The binder covers a patch of β-strands and surrounding loops on a NUDIX domain-containing protein from Actinomycetota. This surface mixes aromatic and aliphatic side chains with charged groups and exposed backbone.

The target sequence: MAATHPASGPRRQRVAVYGLCEDSEDRVLLVRAAPYLTVAGQWFLPGGGLDHGEDPASGLRREFSEETGLEVDVGDLRGVLSDVFELPDGADLHTIRIIYDIRSFSGALRDEVDGSSDVARWVPIQEAWELPLRPYVRRALSELR

The starting design, a 66-residue minibinder with three helices: QEEEIEELLQQAARYLRRRLERNPDSDSDSFQIARRFVKRFSANTKGSDIADFYREASYIIQHFFQ

The two are predicted to dock like this:
Amino acid sequence: MAATHPASGPRRQRVAVYGLCEDSEDRVLLVRAAPYLTVAGQWFLPGGGLDHGEDPASGLRREFSEETGLEVDVGDLRGVLSDVFELPDGADLHTIRIIYDIRSFSGALRDEVDGSSDVARWVPIQEAWELPLRPYVRRALSELR
Amino acid sequence: QEEEIEELLQQAARYLRRRLERNPDSDSDSFQIARRFVKRFSANTKGSDIADFYREASYIIQHFFQ
């Protein structure tokens, strides 16, 4: 590969996992960024970054429990997205986003307290496009459904 | 206003502290960056640069944890 490779400078990578959780009424489960974040009010898929050594399915179950209160059975890999975000110091963060289907779920939906999200909501898919979605969510809904 | 920004910063810092407490053995870049931030913010005896700390905390959460 002859792709450009930065000779120096802080380049970082992380892996995150997310679930496309749809119900029988064509709704998708979304969570809203907490009001204390600069992206407050934007919507994203339940999920988040993995710790070192954490299995993707384990991380996804953890994030769903924390953000939505649901216990989930992680389904098939739906796809992998990635993006690069320029950090304030001029470095780049390359995120690999692994998107899974959710095979089944149980429990009662609840809003996270003191977390990075504040609302968990079943959103009809047609209405999801009108929400202020994080960019990767728009890609997931358009490319991976 | 500055009081509102400080409240937002404290909420962001509390989130990061809780993540660190629940994952004490993590040495990933995400947790190292969060750990360094919490240490720096906790030691901020000058009380300066509150808006910079807030922006940094929000970026860490948004880009390394969400």
């Amino acid at each position: 590969m002859a792709a450009t490779h930065p000779a120096s400078g802080p380049r970082r990578q992380r892996v995150a996992v997310y679930g496309l959780c749809e119900d029988s009424e064509d709704r998708v489960l979304l969570v809203r960024a907490a009001p204390y974040l600069t992206v407050a009010g934007q919507w994203f898929l339940p999920g988040g970054g993995l710790d070192h050594g954490e299995d993707p399915a384990s991380g996804l179950r953890r994030e769903f429990s924390e953000e939505t209160g649901l216990e989930v059975d992680v389904g098939d890999l739906r796809g992998v997205l990635s993006d690069v975000f320029e950090l304030p110091d001029g470095a780049d963060l390359h995120t690999i986003r692994i998107i899974y289907d959710i095979r089944s779920f149980s429990g009662a939906l609840r809003d996270e307290v003191d977390g990075s999200s504040d609302v968990a909501r079943w959103v009809p898919i047609q209405e999801a496009w009108e929400l202020p979605l994080r960019p990767y969510v728009r890609r997931a809904l358009s490319e991976l459904r | 206003q500055e009081e509102e920004i400080e409240e937002l910063l404290q909420q962001a810092a509390r989130y990061l502290r809780r993540r660190l407490e629940r994952n004490p053995d993590s040495d990933s870049d995400s947790f190292q960056i969060a750990r360094r931030f919490v240490k720096r913010f906790s030691a901020n005896t000058k009380g300066s640069d509150i808006a910079d700390f807030y922006r940094e905390a929000s970026y860490i959460i948004q880009h390394f944890f969400q």

All structures and binding outcomes here are predictions from modeled complexes, not measurements. Each candidate adds one or two substitutions to the current lead, initially the starting design, and is compared with it.

## Two sites on the first helix

What does Leu8Ile/Arg19Tyr do to the starting design? The pair is predicted to weaken binding. In the lead, binder Leu8 rests against target Tyr36, while binder Arg19 sits near the like-charged target Arg62. Removing that apparent repulsion sounds helpful, but the candidate cannot be placed reliably on the target, so neither substitution can be assessed separately.

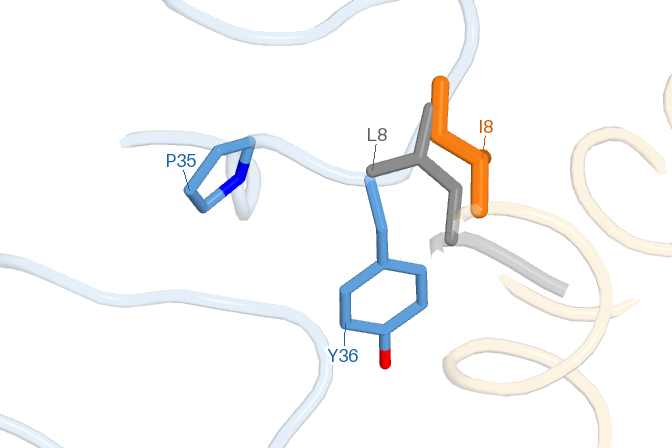
Leu8Ile beside target Pro35 and Tyr36, with the old side chain in gray, the new one in orange and target residues in blue. Here and below, any dashes link polar atoms that lie close in one sampled model; the text follows the consensus of the predictions, so the two can differ.

## A glycine and a glutamate

How does Arg22Gly/Gln66Glu fare? Predicted affinity decreases, and the binder's position becomes uncertain. Binder Arg22 only grazes the target in the lead, but terminal Gln66 is well connected. Its backbone hydrogen-bonds to target Arg14 and Tyr18, and it also contacts Phe44 and bonds to Arg134 and the Ser116 backbone. Glutamate gives up the amide's hydrogen-bond donor, while glycine could loosen the first helix. Either might contribute.

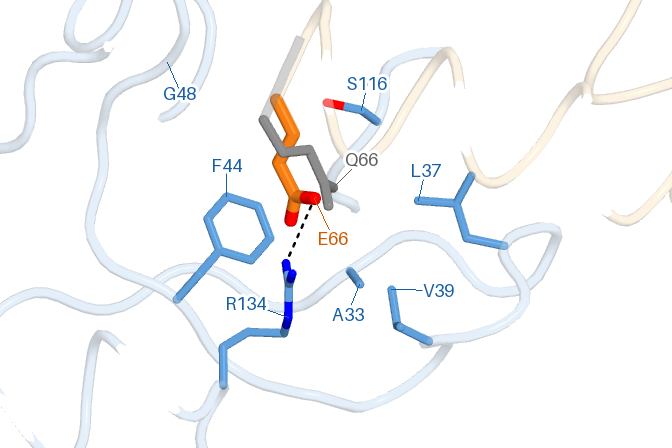
Gln66Glu near target Phe44, Ser116 and Arg134.

## Positions 23 and 62

What follows from Asn23Arg/Gln62Val? Predicted affinity increases, and this candidate becomes the current lead. In a binder loop, Asn23 hardly reaches target Asp51, whereas Arg23 forms a salt bridge with it and hydrogen-bonds to the backbone of target His52.

On the third helix, Val62 keeps the glutamine's contact with target Val39 and trades Arg134 for Leu37, giving a nonpolar side chain two nonpolar neighbors. Binder Tyr54 also settles against target Tyr36. Both substitutions make chemical sense, though their contributions cannot be separated.

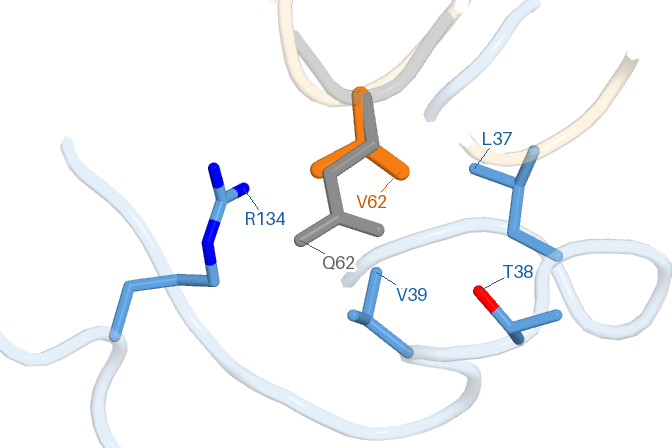
Gln62Val among target Leu37, Thr38, Val39 and Arg134.

## A ring and a short acid

Where does Ile61Phe/Gln66Asp take the design? It is predicted to weaken binding greatly, and no dependable arrangement of the complex emerges. In the lead, binder Ile61 lies against target Leu37, where a phenyl ring may be too bulky. Aspartate shortens the terminal side chain and makes it acidic, which could disrupt its bonds around target Ser116. The failure could stem from either site.

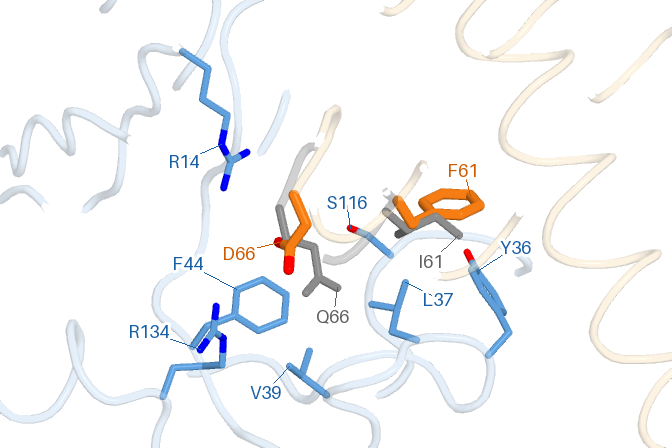
Ile61Phe/Gln66Asp near target Leu37, Phe44, Ser116 and Arg134.

## Histidine at 18

Does Arg18His matter? Predicted affinity stays about the same, and the lead is retained. Binder Arg18 reaches from the first helix to touch target Asp114 and hydrogen-bond to its backbone. The shorter histidine makes no lasting contact with the target, which suggests that this interaction contributes little.

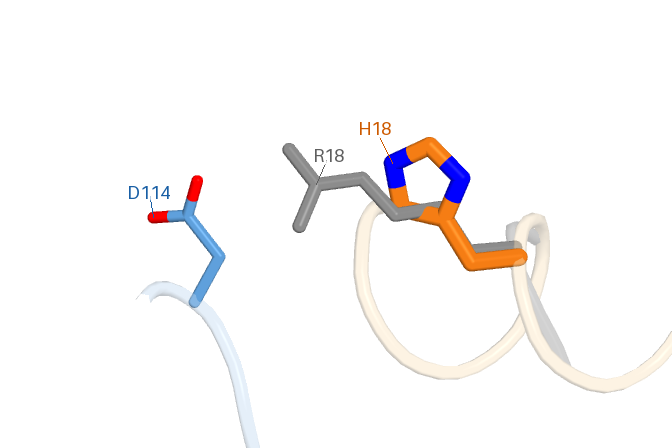
Arg18His with target Asp114.

## The end of the third helix

What happens with His63Asn/Phe65Leu? The combination is predicted to weaken binding. Binder Asn63 preserves both the histidine's contact with target Phe85 and its backbone hydrogen bond to Arg14. Leu65, however, loses the backbone-to-backbone bond that Phe65 makes with target Gly49 and only brushes its surroundings. The phenyl ring may help position that stretch of backbone, although this pair cannot establish it.

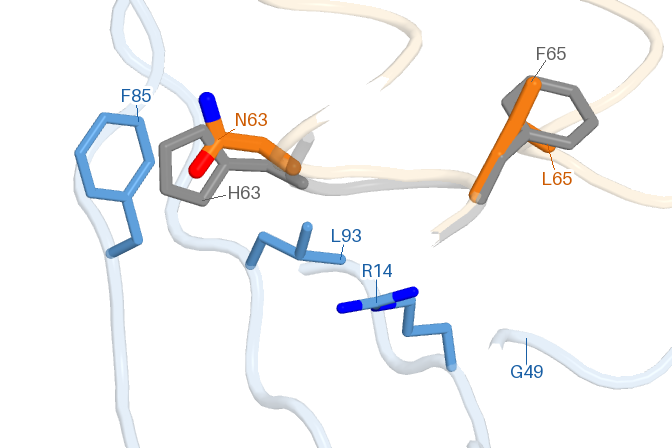
His63Asn/Phe65Leu near target Arg14, Gly49 and Phe85.

## Positions 29 and 58

How does the model respond to Asp29Gln/Ser58Leu? Predicted affinity decreases sharply, with no trustworthy placement of the binder. In the lead, Asp29 on the binder's second helix forms a salt bridge with target Arg12. Binder Ser58 nestles against target Leu37 and Thr38, hydrogen-bonding to both the backbone and side chain of the threonine. The candidate removes a charge pair and replaces a small hydroxyl with a bulky hydrocarbon, and either could be costly.

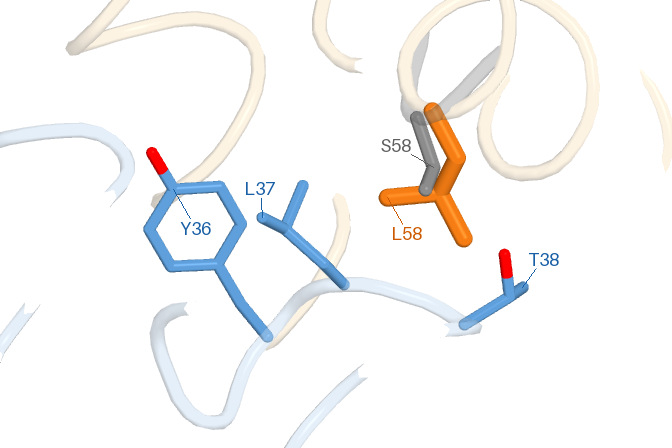
Ser58Leu beside target Tyr36, Leu37 and Thr38.

## Two smaller polar residues

What is the effect of Tyr59Asn/Gln66Thr? There is little change in predicted affinity, so the lead stands. Binder Asn59 still touches target Pro88, as the tyrosine does. Thr66 loses the contacts with target Phe44, Ser116 and Arg134 but keeps its backbone bonds to Arg14 and Tyr18. The terminal backbone may therefore matter more than the glutamine side chain.

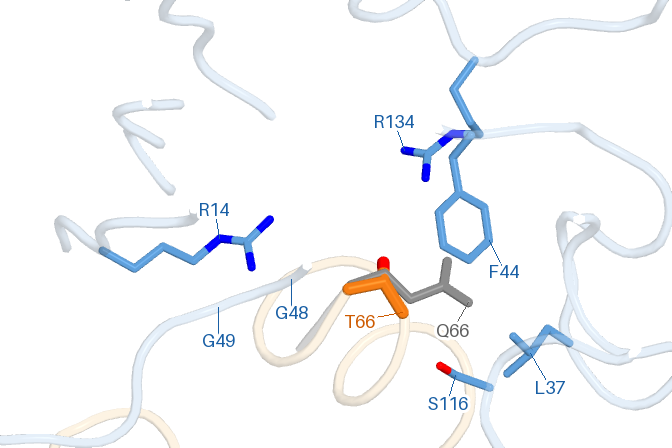
Gln66Thr near target Arg14, Phe44, Ser116 and Arg134.

## Phenylalanine at 63

Does His63Phe suit this surface? Predicted affinity decreases. Like the histidine, binder Phe63 touches target Phe85 and hydrogen-bonds through its backbone to Arg14, so the contacts do not explain the result. An aromatic neighbor alone is apparently no reason to choose a more hydrophobic ring.

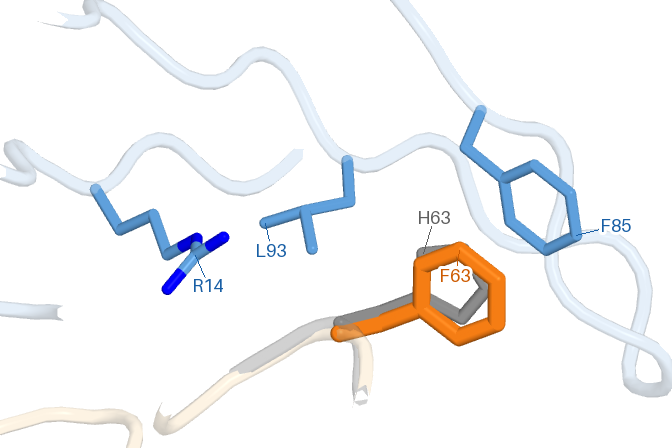
His63Phe with target Arg14, Phe85 and Leu93.

## Glutamine at 58

What about Ser58Gln alone? It is predicted to weaken binding substantially. Binder Gln58 still meets target Leu37 and Thr38 and bonds to the Thr38 backbone, but the bond to the threonine side chain disappears.

Elsewhere, binder Tyr54 loses Thr38 and Gln66 loses its backbone bond to target Arg14, although binder Arg19 gains a bond to the Gly49 backbone. Both larger residues tried at 58 appear in poor candidates, suggesting that serine's small size lets the helix sit close.

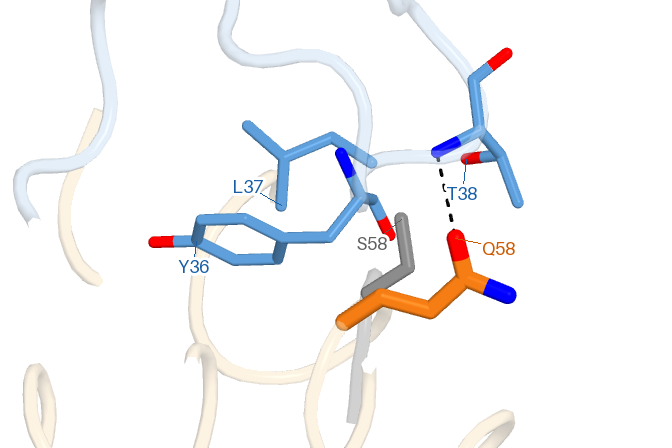
Ser58Gln against target Leu37 and Thr38.

## Lysine at 8

How does Leu8Lys compare with the lead? It is predicted to strengthen binding and is carried forward in the new lead. Binder Lys8 lies against target Tyr36, just as leucine does, while binder Phe31 loses contact with target Asp51. These contacts offer no clear explanation. Lysine's flexible hydrocarbon stem may cover the ring while its charged tip stays in water.

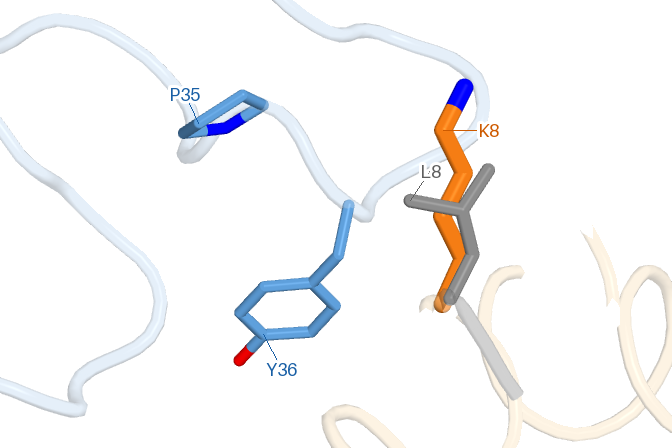
Leu8Lys next to target Pro35 and Tyr36.

## Arginine at the terminus

What does Gln66Arg bring? Predicted affinity is essentially unchanged, and glutamine stays. Binder Arg66 keeps the backbone bonds to target Arg14 and Tyr18 and the contacts with Phe44 and Ser116. It exchanges hydrogen bonds to Ser116 and Arg134 for one to the Gly47 backbone and a salt bridge with target Glu67. Binder Tyr64's predecessor, Phe64, loses its backbone bond to Arg14, so gains and losses may cancel.

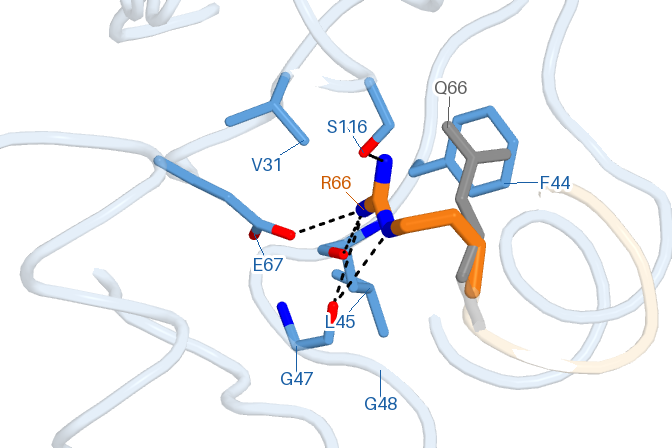
Gln66Arg near target Phe44, Gly47, Glu67 and Ser116.

## Tryptophan at 61

How is Ile61Trp received? Predicted affinity decreases steeply. Binder Trp61 keeps the contact with target Leu37 and extends to Ser116, but binder Gln66 loses its hydrogen bond to target Arg134. On the first helix, Tyr15 gains contact with target Asp114 as Arg18 stops resting against it. The large ring probably crowds the interface, a reading consistent with the earlier candidate containing Phe61.

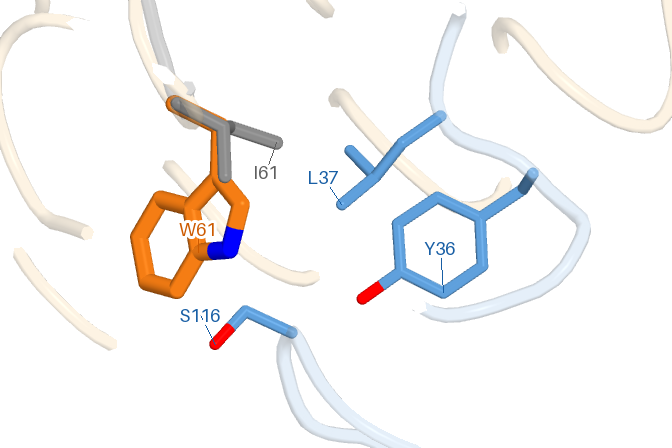
Ile61Trp among target Tyr36, Leu37 and Ser116.

## Neighbors 63 and 64

What comes of His63Asn/Phe64Leu? Predicted affinity holds roughly steady, and the lead remains. Binder Asn63 keeps the histidine's contacts with target Arg14, Phe85 and Leu87. Leu64 retains target Leu93 but loses the phenylalanine's contacts with Arg12 and Leu87 and its backbone bond to Arg14. Elsewhere, binder Phe31 regains target Asp51, and binder Arg18 loses some contact with Asp114.

The tolerance of Asn63 here points toward Phe65Leu as the trouble in the earlier pair, though neither candidate isolates it.

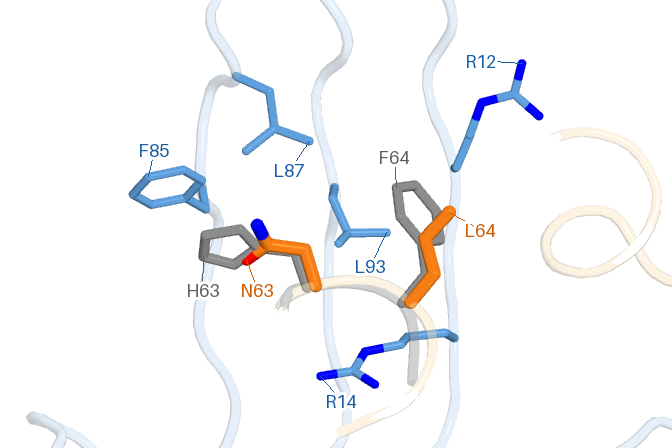
His63Asn/Phe64Leu near target Arg12, Arg14, Phe85, Leu87 and Leu93.

## Valine and methionine

Which way does Lys8Val/Phe65Met go? A large drop in affinity is predicted, and the binder shifts on the target. Binder Val8 scarcely reaches target Tyr36. Met65 gives up the backbone bond to target Gly49 and lies against Tyr36, Leu37 and Ser116 instead.

The shift creates contacts along the third helix, but binder Ala12 leaves Tyr36, Arg23 stops resting against target Asp51, and Asp29 loses its salt bridge with target Arg12. Either substitution could set off this rearrangement.

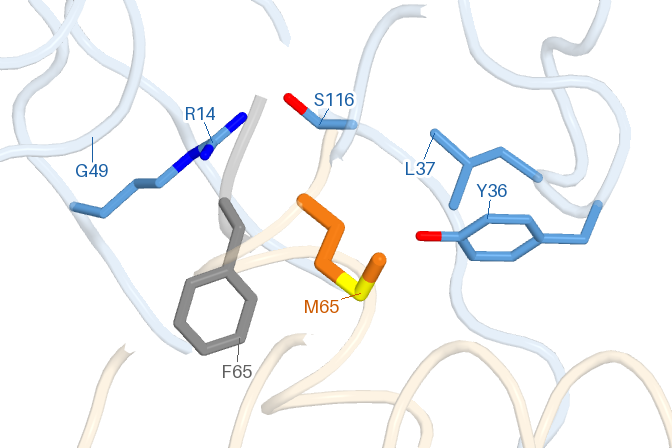
Phe65Met with target Tyr36, Leu37, Gly49 and Ser116.

## Leucine and tyrosine

What does Arg55Leu/Phe64Tyr produce? Predicted affinity increases, making this the current lead. Binder Arg55 has no consistent target contact, and Leu55 only skims target Thr38. Tyr64 retains the phenylalanine's contacts with target Arg12, Leu87 and Leu93 and its backbone bond to Arg14, while adding a hydrogen bond to Arg12. Tyrosine plausibly suits a site with both nonpolar and polar partners, but Leu55 may share the credit.

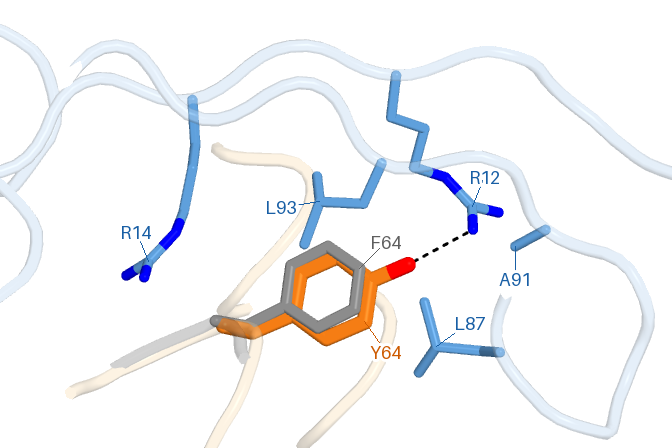
Phe64Tyr among target Arg12, Arg14, Leu87 and Leu93.

## The resulting design

The best design overall carries Leu8Lys/Asn23Arg/Arg55Leu/Gln62Val/Phe64Tyr. Its modeled interface is confident, and it is predicted to bind far more strongly than the starting design.

Its sequence: QEEEIEEKLQQAARYLRRRLERRPDSDSDSFQIARRFVKRFSANTKGSDIADFYLEASYIIVHYFQ

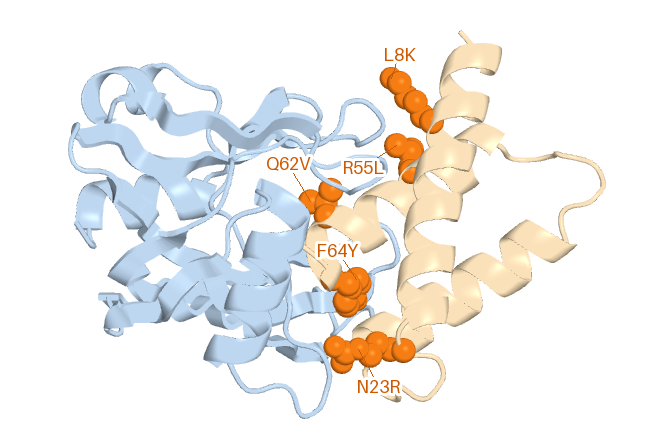
The final complex, with the target in pale blue, the binder in pale orange and side chains that differ from the start as orange spheres.

## What the target wants

The predictions favor a closely fitted third helix. That means small, hydrogen-bonding Ser58 against target Thr38, and compact aliphatic residues such as Ile61 and Val62 against target Leu37 and Val39. Binder positions 63 to 66 supply backbone bonds to target Arg14, Gly49 and Tyr18. Histidine suits 63, with asparagine apparently tolerated, while tyrosine at 64 and phenylalanine at 65 are the preferred choices. Position 66 accepts glutamine, arginine or, in one pairing, threonine.

Away from that helix, the models favor binder Lys8 beside target Tyr36 and Arg23 opposite target Asp51, with the latter tested only alongside Val62. Binder positions 18 and 59 look more forgiving.

The clearest things to avoid are a larger side chain at 58, a bulky ring at 61 and phenylalanine at 63. Acids at 66, β-branched residues at 8 and replacements for Phe65 also accompany weaker predicted binding, although each is tested only alongside another substitution.